# Mutating a nanobody against a GIY-YIG domain-containing protein

The target, a GIY-YIG domain-containing protein: MNWLVYLIRCSDGTLYTGITTDIERRLREHATGKGAKYFRGRQPVELLYLEEGHDRSSASKREIAIKRLRRTEKDLLPASTSNSLSRPDFALSWSPLLREVAVRQDPAATAP

The starting nanobody, numbered sequentially along its chain: EVQLVESGGGLVQAGGSLRLSCVASGILGGTRAMAWYRQPPGNERDWVATILLSFTKYADSVKGRFTVSRDNAKNTLYLQMNSLEPEDTATYYCWDRNNDIWGQGTLVTVSS

Predicted complex (target, then binder):
Amino acid sequence: MNWLVYLIRCSDGTLYTGITTDIERRLREHATGKGAKYFRGRQPVELLYLEEGHDRSSASKREIAIKRLRRTEKDLLPASTSNSLSRPDFALSWSPLLREVAVRQDPAATAP
Amino acid sequence: EVQLVESGGGLVQAGGSLRLSCVASGILGGTRAMAWYRQPPGNERDWVATILLSFTKYADSVKGRFTVSRDNAKNTLYLQMNSLEPEDTATYYCWDRNNDIWGQGTLVTVSS
């Protein structure tokens, strides 16, 4: 299970929901015009929410569910217990000293 | 190839402040996760803070005292350290997660 569900604040104040297997790559794509069409004229400004533990199917279902939330409900996601960004060990999972097994990117298998 | 150079370390009295800089020779962009680590004398390297876009996360021992920030126009990562304590004495390193590259380190000594 290597799919992530994420929520981003954009430069115009709007929120963008997506899924990916590699959040750094996807943010770079959005920021450089190689990502979603939504980012033509918008920049990713803040990563608000990251939800781990998905396969492609469950991530897609979760993405749809989040997109249907009202803005006031999306605004609650950053503080929710499902947000991996708030876990005490989240930054350590990116640490070379604790090194997690990196998920290899396969563009054909994982591209949203 | 990205290269990282830390600066700003030195000797400071307890309660004092320092700002460390990490200048990158390549393109960083806000979409790459960067971190600060520190290695106290005779100890292993410990995680201090992480930044990705405007998302930041801190080790408990530095919360409220240290602030990580980034100036993308200057390809520079900063660590503002306030209310320094003798246990903050360490060599401080910046780390680029995407390239798995470290700087040379800058020594901070906090005297009582």

All structures and binding effects described here are predicted by computer, and none has been measured at the bench.

1. The first mutant combines S54N and K57D in the nanobody's CDR2. Ser54 hydrogen-bonds to the backbone of target Val45, while Lys57 bonds to the target backbone from Leu85 to Arg87 and rests against Pro88 and Phe90. The modelled interaction gets much weaker, and the mutant has no reliable placement. Aspartate probably cannot replace lysine as a donor to backbone carbonyls, though either mutation could be responsible.

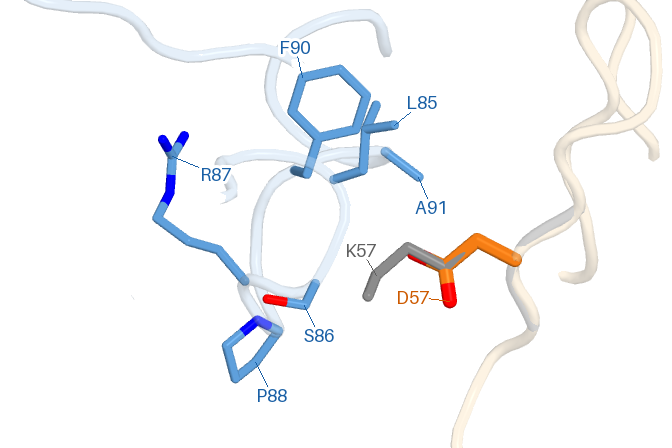
K57D overlaid on the parent pose near target Leu85 to Pro88, with the old side chain gray, the new one orange and target residues blue. Each close-up shows one of several predicted models, with close polar atoms joined by dashes; some don't hold up in repeat predictions, and the text doesn't count them.

2. T31S removes a methyl group from a CDR1 threonine that touches the target's helical residues Leu27 and Arg28. Small as the change is, the modelled interaction weakens sharply and the binding position becomes uncertain. The methyl may support this contact or the shape of the loop.

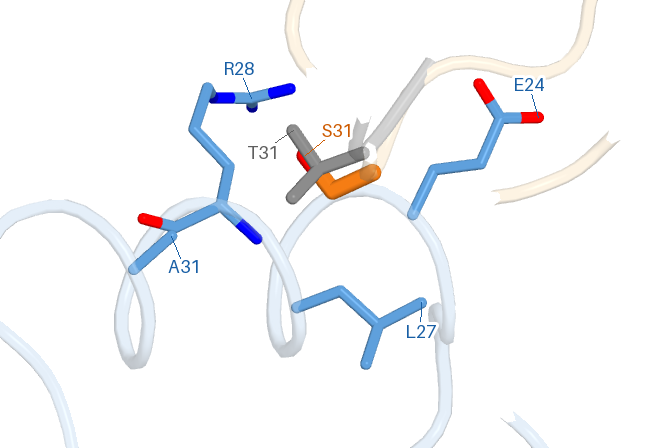
T31S overlaid on the parent pose near target Leu27 and Arg28.

3. T31V swaps the same threonine's hydroxyl for a methyl, and L52D replaces a CDR2 leucine lying against target Leu27 and Trp94. The result is a far weaker modelled interaction, without a dependable pose. A charge between two hydrophobic residues is likely costly, but the valine's effect cannot be separated out.

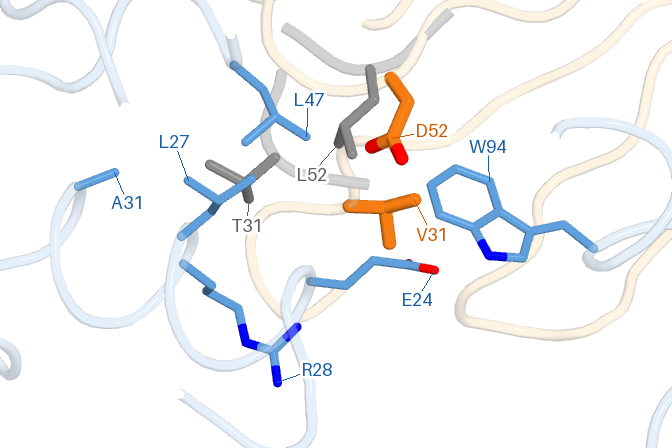
L52D and T31V overlaid on the parent pose near target Leu27, Arg28 and Trp94.

4. In CDR3, Arg97 forms a salt bridge with target Glu24 and leans on Trp94. With R97M, the modelled interaction becomes much weaker and no clear arrangement emerges. Methionine is long but uncharged, which suggests that arginine's charged tip matters here.

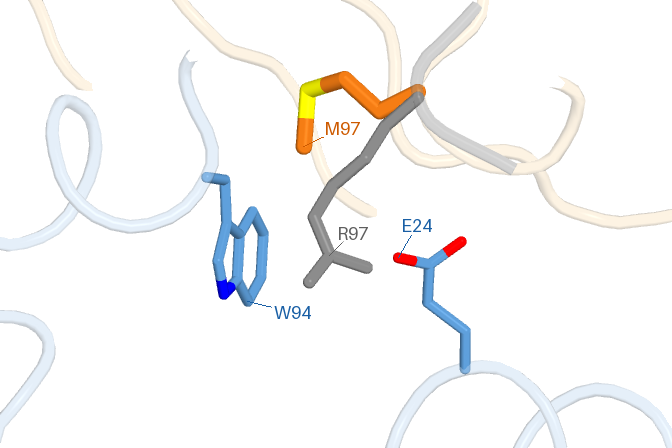
R97M overlaid on the parent pose beside target Glu24 and Trp94.

5. S54M and R97Y together replace the serine bonded to target Val45 and the arginine paired with target Glu24. The modelled interaction loses a great deal of strength, leaving the pose unresolved. Tyrosine cannot form the salt bridge, and methionine may add unwelcome bulk.

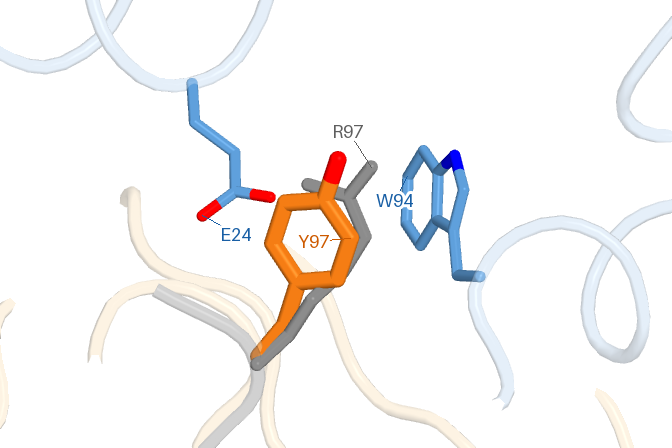
R97Y overlaid on the parent pose beside target Glu24 and Trp94.

6. S54F, on its own, puts an aromatic ring where serine meets the target strand at Val45. The modelled interaction is far weaker, with no trustworthy placement. So close to the target's backbone, there may be little room for a large side chain.

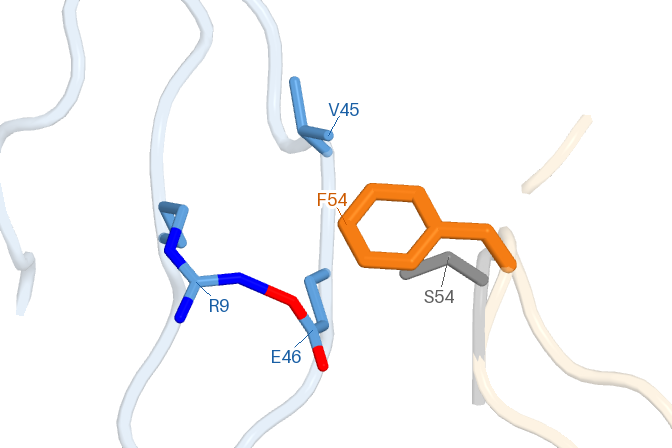
S54F overlaid on the parent pose near target Arg9, Val45 and Glu46.

7. L52N exchanges the leucine touching target Leu27 and Trp94 for a polar residue of similar size. This greatly weakens the modelled interaction and leaves the geometry in doubt. Even an uncharged amide seems poorly suited to this hydrophobic patch.

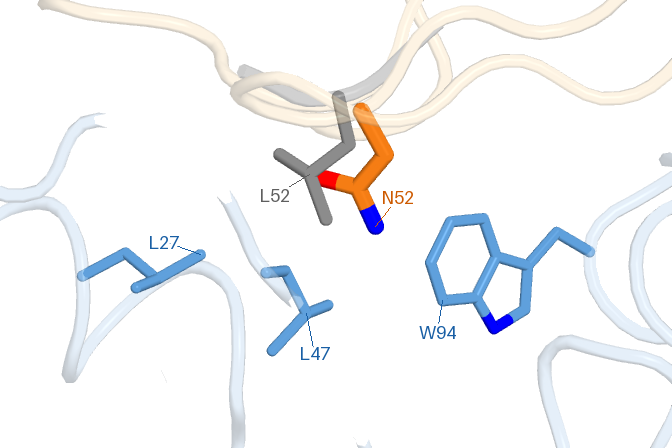
L52N overlaid on the parent pose among target Leu27, Leu47 and Trp94.

8. Phe55 in CDR2 sits against target Leu85 and Phe90, and F55R trades its ring for a flexible, charged side chain. The modelled interaction gets much weaker, and the mutant cannot be positioned reliably. These two target residues probably prefer a nonpolar partner. The parent sequence is still the starting nanobody.

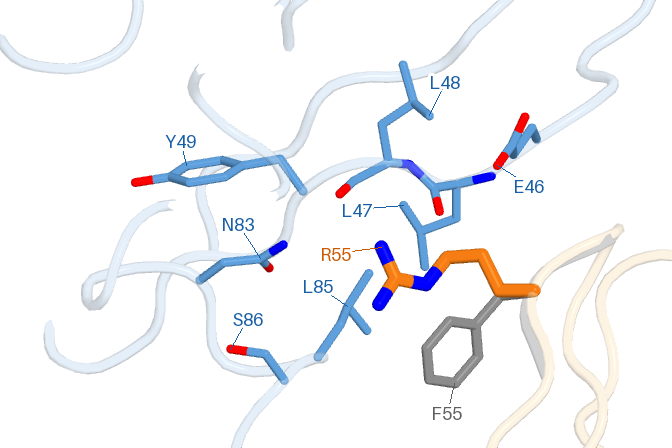
F55R overlaid on the parent pose near target Leu47, Tyr49 and Leu85.

9. R32I replaces a CDR1 arginine close to the like-charged target Arg28, while F55W enlarges the ring against target Leu85 and Phe90. The modelled interaction gets stronger, and both mutations enter the parent sequence. Ile32 touches target Glu24, Leu27 and Arg28, and Trp55 adds Ala91 to its partners. Elsewhere, the nanobody's Asn98 meets target Arg28, Thr31 loses its contacts, and Ala33 loses a backbone hydrogen bond to target Glu24. Less repulsion and more hydrophobic contact could both contribute.

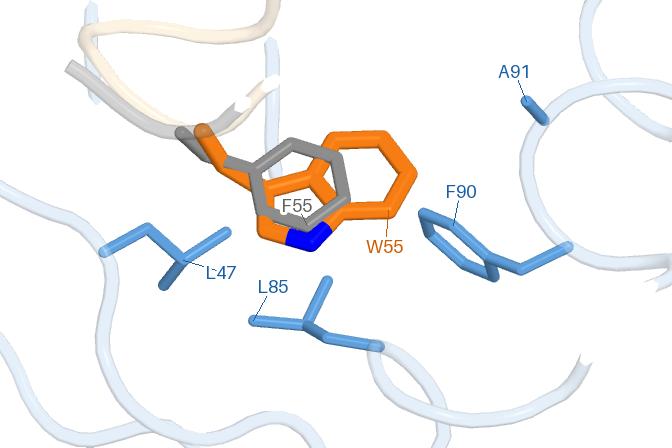
F55W among target Leu47, Leu85, Phe90 and Ala91.

10. I32R restores arginine where isoleucine touches the target helix, and R97T shortens a residue whose contact in this parent is target Trp94. A much weaker modelled interaction follows, with no settled pose. Renewed repulsion from target Arg28 and lost reach at position 97 are both plausible causes.

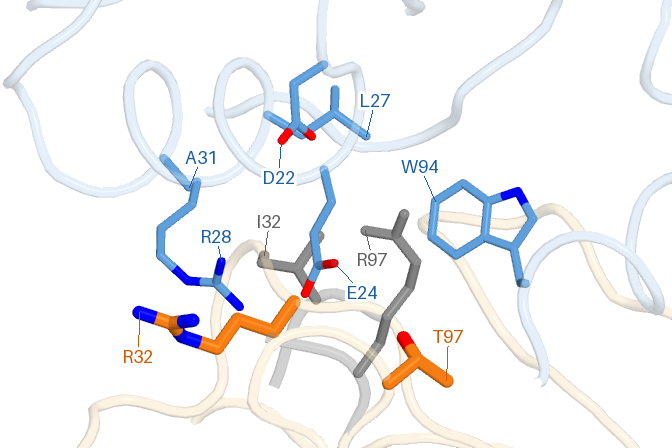
I32R and R97T overlaid on the parent pose near target Glu24, Arg28 and Trp94.

11. L52V and W55Y shrink two CDR2 side chains. Leu52 now touches target Leu27, Leu47 and Trp94, while Trp55 covers Leu85, Phe90 and Ala91. The modelled interaction weakens, and the placement is uncertain. Either smaller residue might leave hydrophobic surface uncovered.

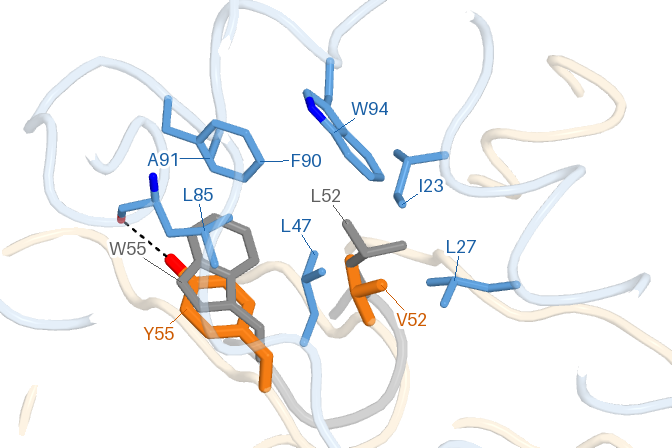
W55Y and L52V near target Leu27, Leu47, Phe90 and Trp94.

12. L52F offers a larger hydrophobic residue to the same trio of target Leu27, Leu47 and Trp94. The modelled interaction becomes far weaker and lacks a reliable pose. Hydrophobicity alone is apparently not enough, and a flat ring may fit poorly where branched leucine sits.

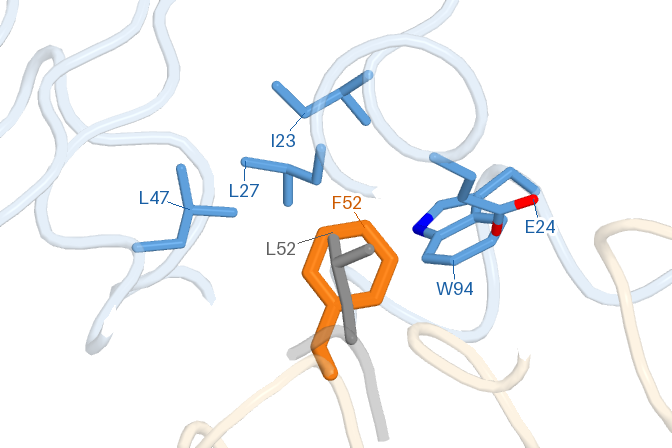
L52F among target Leu27, Leu47 and Trp94.

13. L52W and R97K alter two nanobody residues that both touch target Trp94. The modelled interaction weakens greatly, with no well-defined arrangement. Lysine keeps the positive charge, so crowding by the new tryptophan is a reasonable suspect, though neither mutation is tested alone.

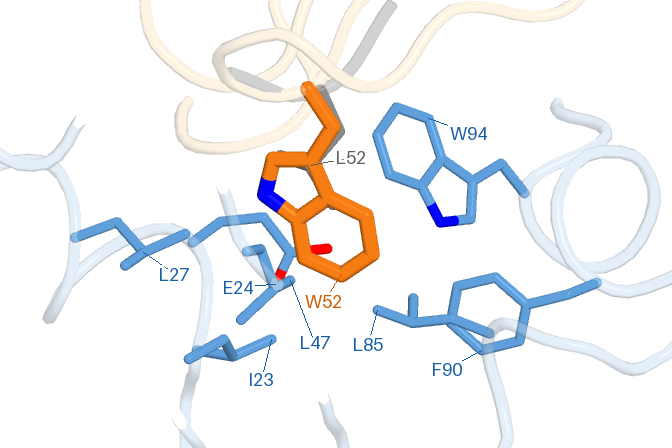
L52W near target Leu27, Leu47, Phe90 and Trp94.

14. In the current parent, Ser54 lies against target Glu46 and Lys57 against target Ala91. Making S54D and K57Y leaves the modelled interaction much weaker and the pose unclear. Aspartate could crowd or repel Glu46, while tyrosine removes a charge and adds a rigid ring.

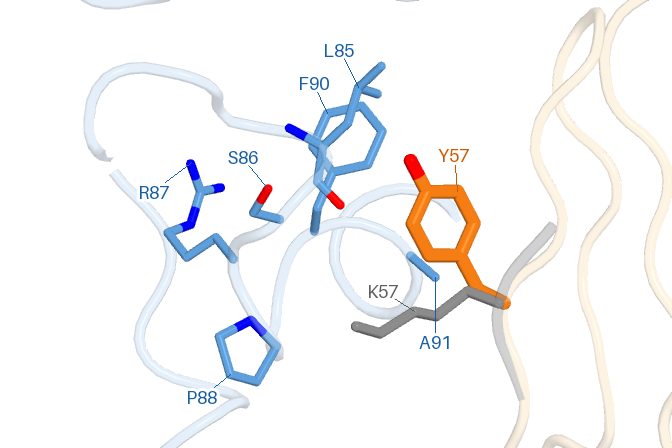
K57Y overlaid on the parent pose near target Pro88, Phe90 and Ala91.

15. N98R replaces a CDR3 asparagine that touches and hydrogen-bonds to target Arg28. The modelled interaction gets much stronger, so this mutant becomes the parent sequence. Arg98 stays against Arg28 despite their like charges, and the nanobody's Ala33 regains its backbone bond to target Glu24. Arginines can stack their flat tips, but these contacts do not clearly explain so large a gain.

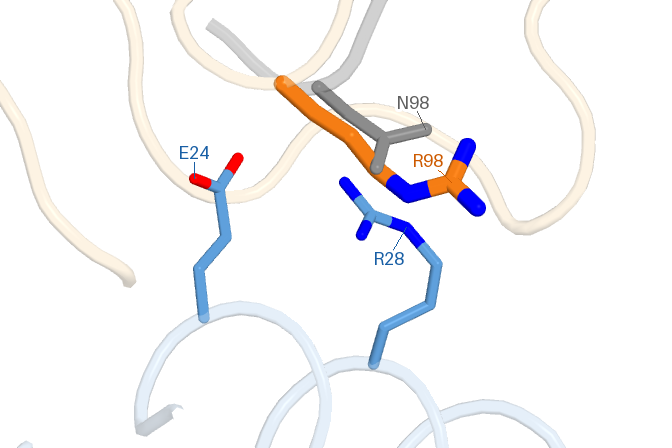
N98R beside target Glu24 and Arg28.

16. D100L makes a CDR3 residue hydrophobic where aspartate only grazes target Pro96. The modelled interaction gets weaker. Leu100 reaches target Arg104, and CDR2 picks up contacts with target Glu46, Leu47 and Trp94. However, the nanobody's Ile32 and Ala33 lose interactions with target Glu24, and its Trp47 leaves target Leu92. The shifts may cost more than the new contacts provide.

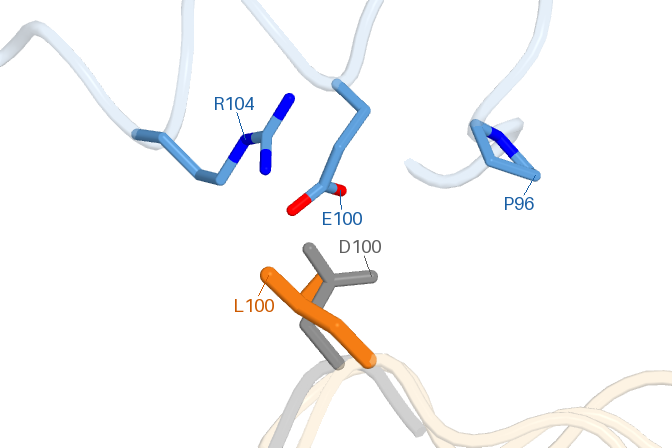
D100L near target Pro96, Glu100 and Arg104.

17. S54G removes the side chain of a serine that, in this parent, hydrogen-bonds to the backbone of target Val45. The modelled interaction strengthens, and the mutation is carried forward. Gly54 only brushes target Val45 and Glu46, but neighbouring Leu53 gains a backbone-to-backbone hydrogen bond with target Leu47, while Ala33 loses its bond to target Glu24. Glycine's small size and flexibility may let CDR2 settle against the strand.

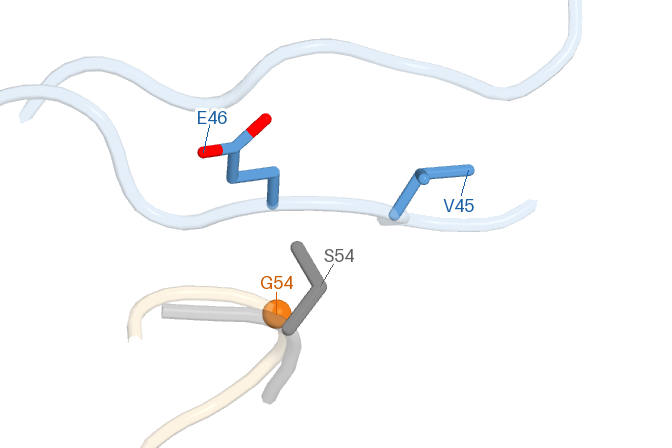
S54G beside target Val45 and Glu46.

18. A33I enlarges a CDR1 alanine touching target Glu24 and Trp94, and D100N neutralizes an aspartate that now has no steady target contact. Together they make the modelled interaction weaker. Ile33 keeps the same partners, Asn100 skims target Pro96, and Lys57 gains contact with target Pro88. These contacts offer no clear explanation.

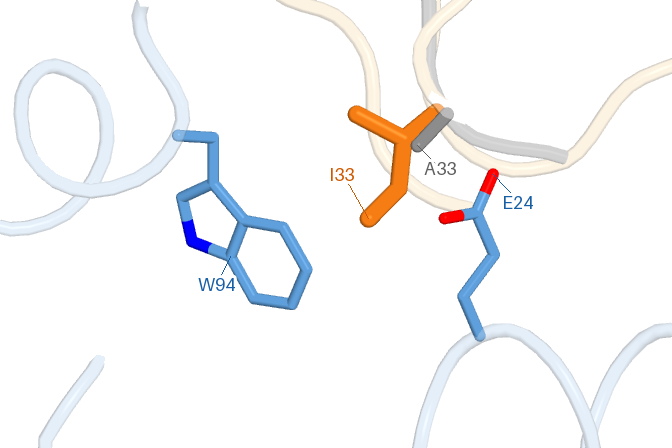
A33I beside target Glu24 and Trp94.

19. R98N returns to asparagine where arginine lies against target Arg28 and makes a backbone hydrogen bond to target Glu24. The modelled interaction weakens. Asn98 keeps that bond and touches both residues, so the reason is not evident, but the reversal agrees with mutant 15 in favoring arginine.

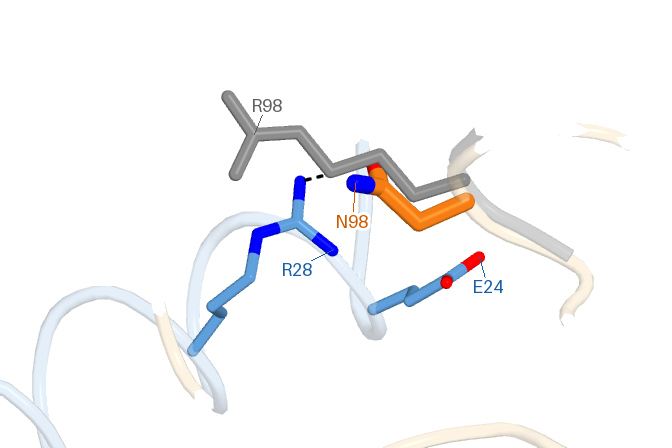
R98N beside target Glu24 and Arg28.

The best design is mutant 17, which carries R32I, S54G, F55W and N98R. Its modelled interaction is much stronger than the starting nanobody's, and its interface is predicted with confidence.

The final sequence: EVQLVESGGGLVQAGGSLRLSCVASGILGGTIAMAWYRQPPGNERDWVATILLGWTKYADSVKGRFTVSRDNAKNTLYLQMNSLEPEDTATYYCWDRRNDIWGQGTLVTVSS

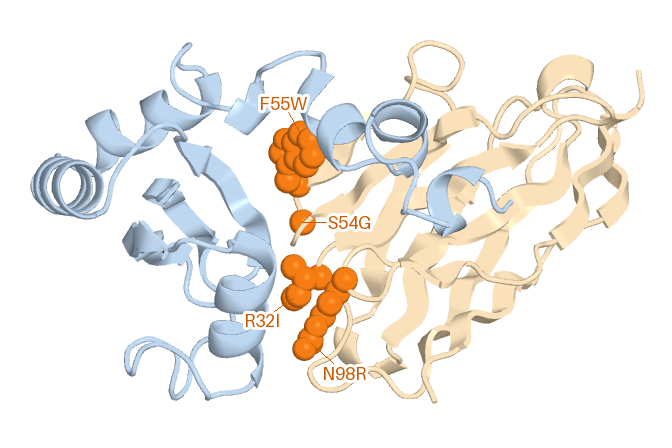
The final complex, with the target pale blue, the nanobody pale orange and side chains that differ from the start shown as orange spheres.

The predictions favor a binder with well-fitted hydrophobic side chains in CDR2. Leucine at 52 meets target Leu47 and Trp94, and every mutant replacing it fares worse. Position 55 suits a large aromatic against target Leu85, Phe90 and Ala91. Glycine is preferred at 54, next to the backbone bond between Leu53 and target Leu47.

At the target helix bearing Glu24, Leu27 and Arg28, the models favor Arg97 for its salt bridge to Glu24 and contact with Trp94, and Arg98 against Arg28. Hydrophobic Ile32 also covers this helix, though its benefit is never separated from that of Trp55. The nanobody's Tyr37, Arg45, Trp47, Trp95 and Trp102, all untested, complete the interface along the target stretch from Ala91 to Leu97.

The predictions argue against polar or aromatic residues at nanobody position 52, bulk at 54, arginine at 55 and losing the arginine at 97. More tentatively, they favor leaving Thr31, Ala33, Lys57 and Asp100 alone. Like charges in proximity need judging case by case, since the best design gives up one arginine near target Arg28 and gains another.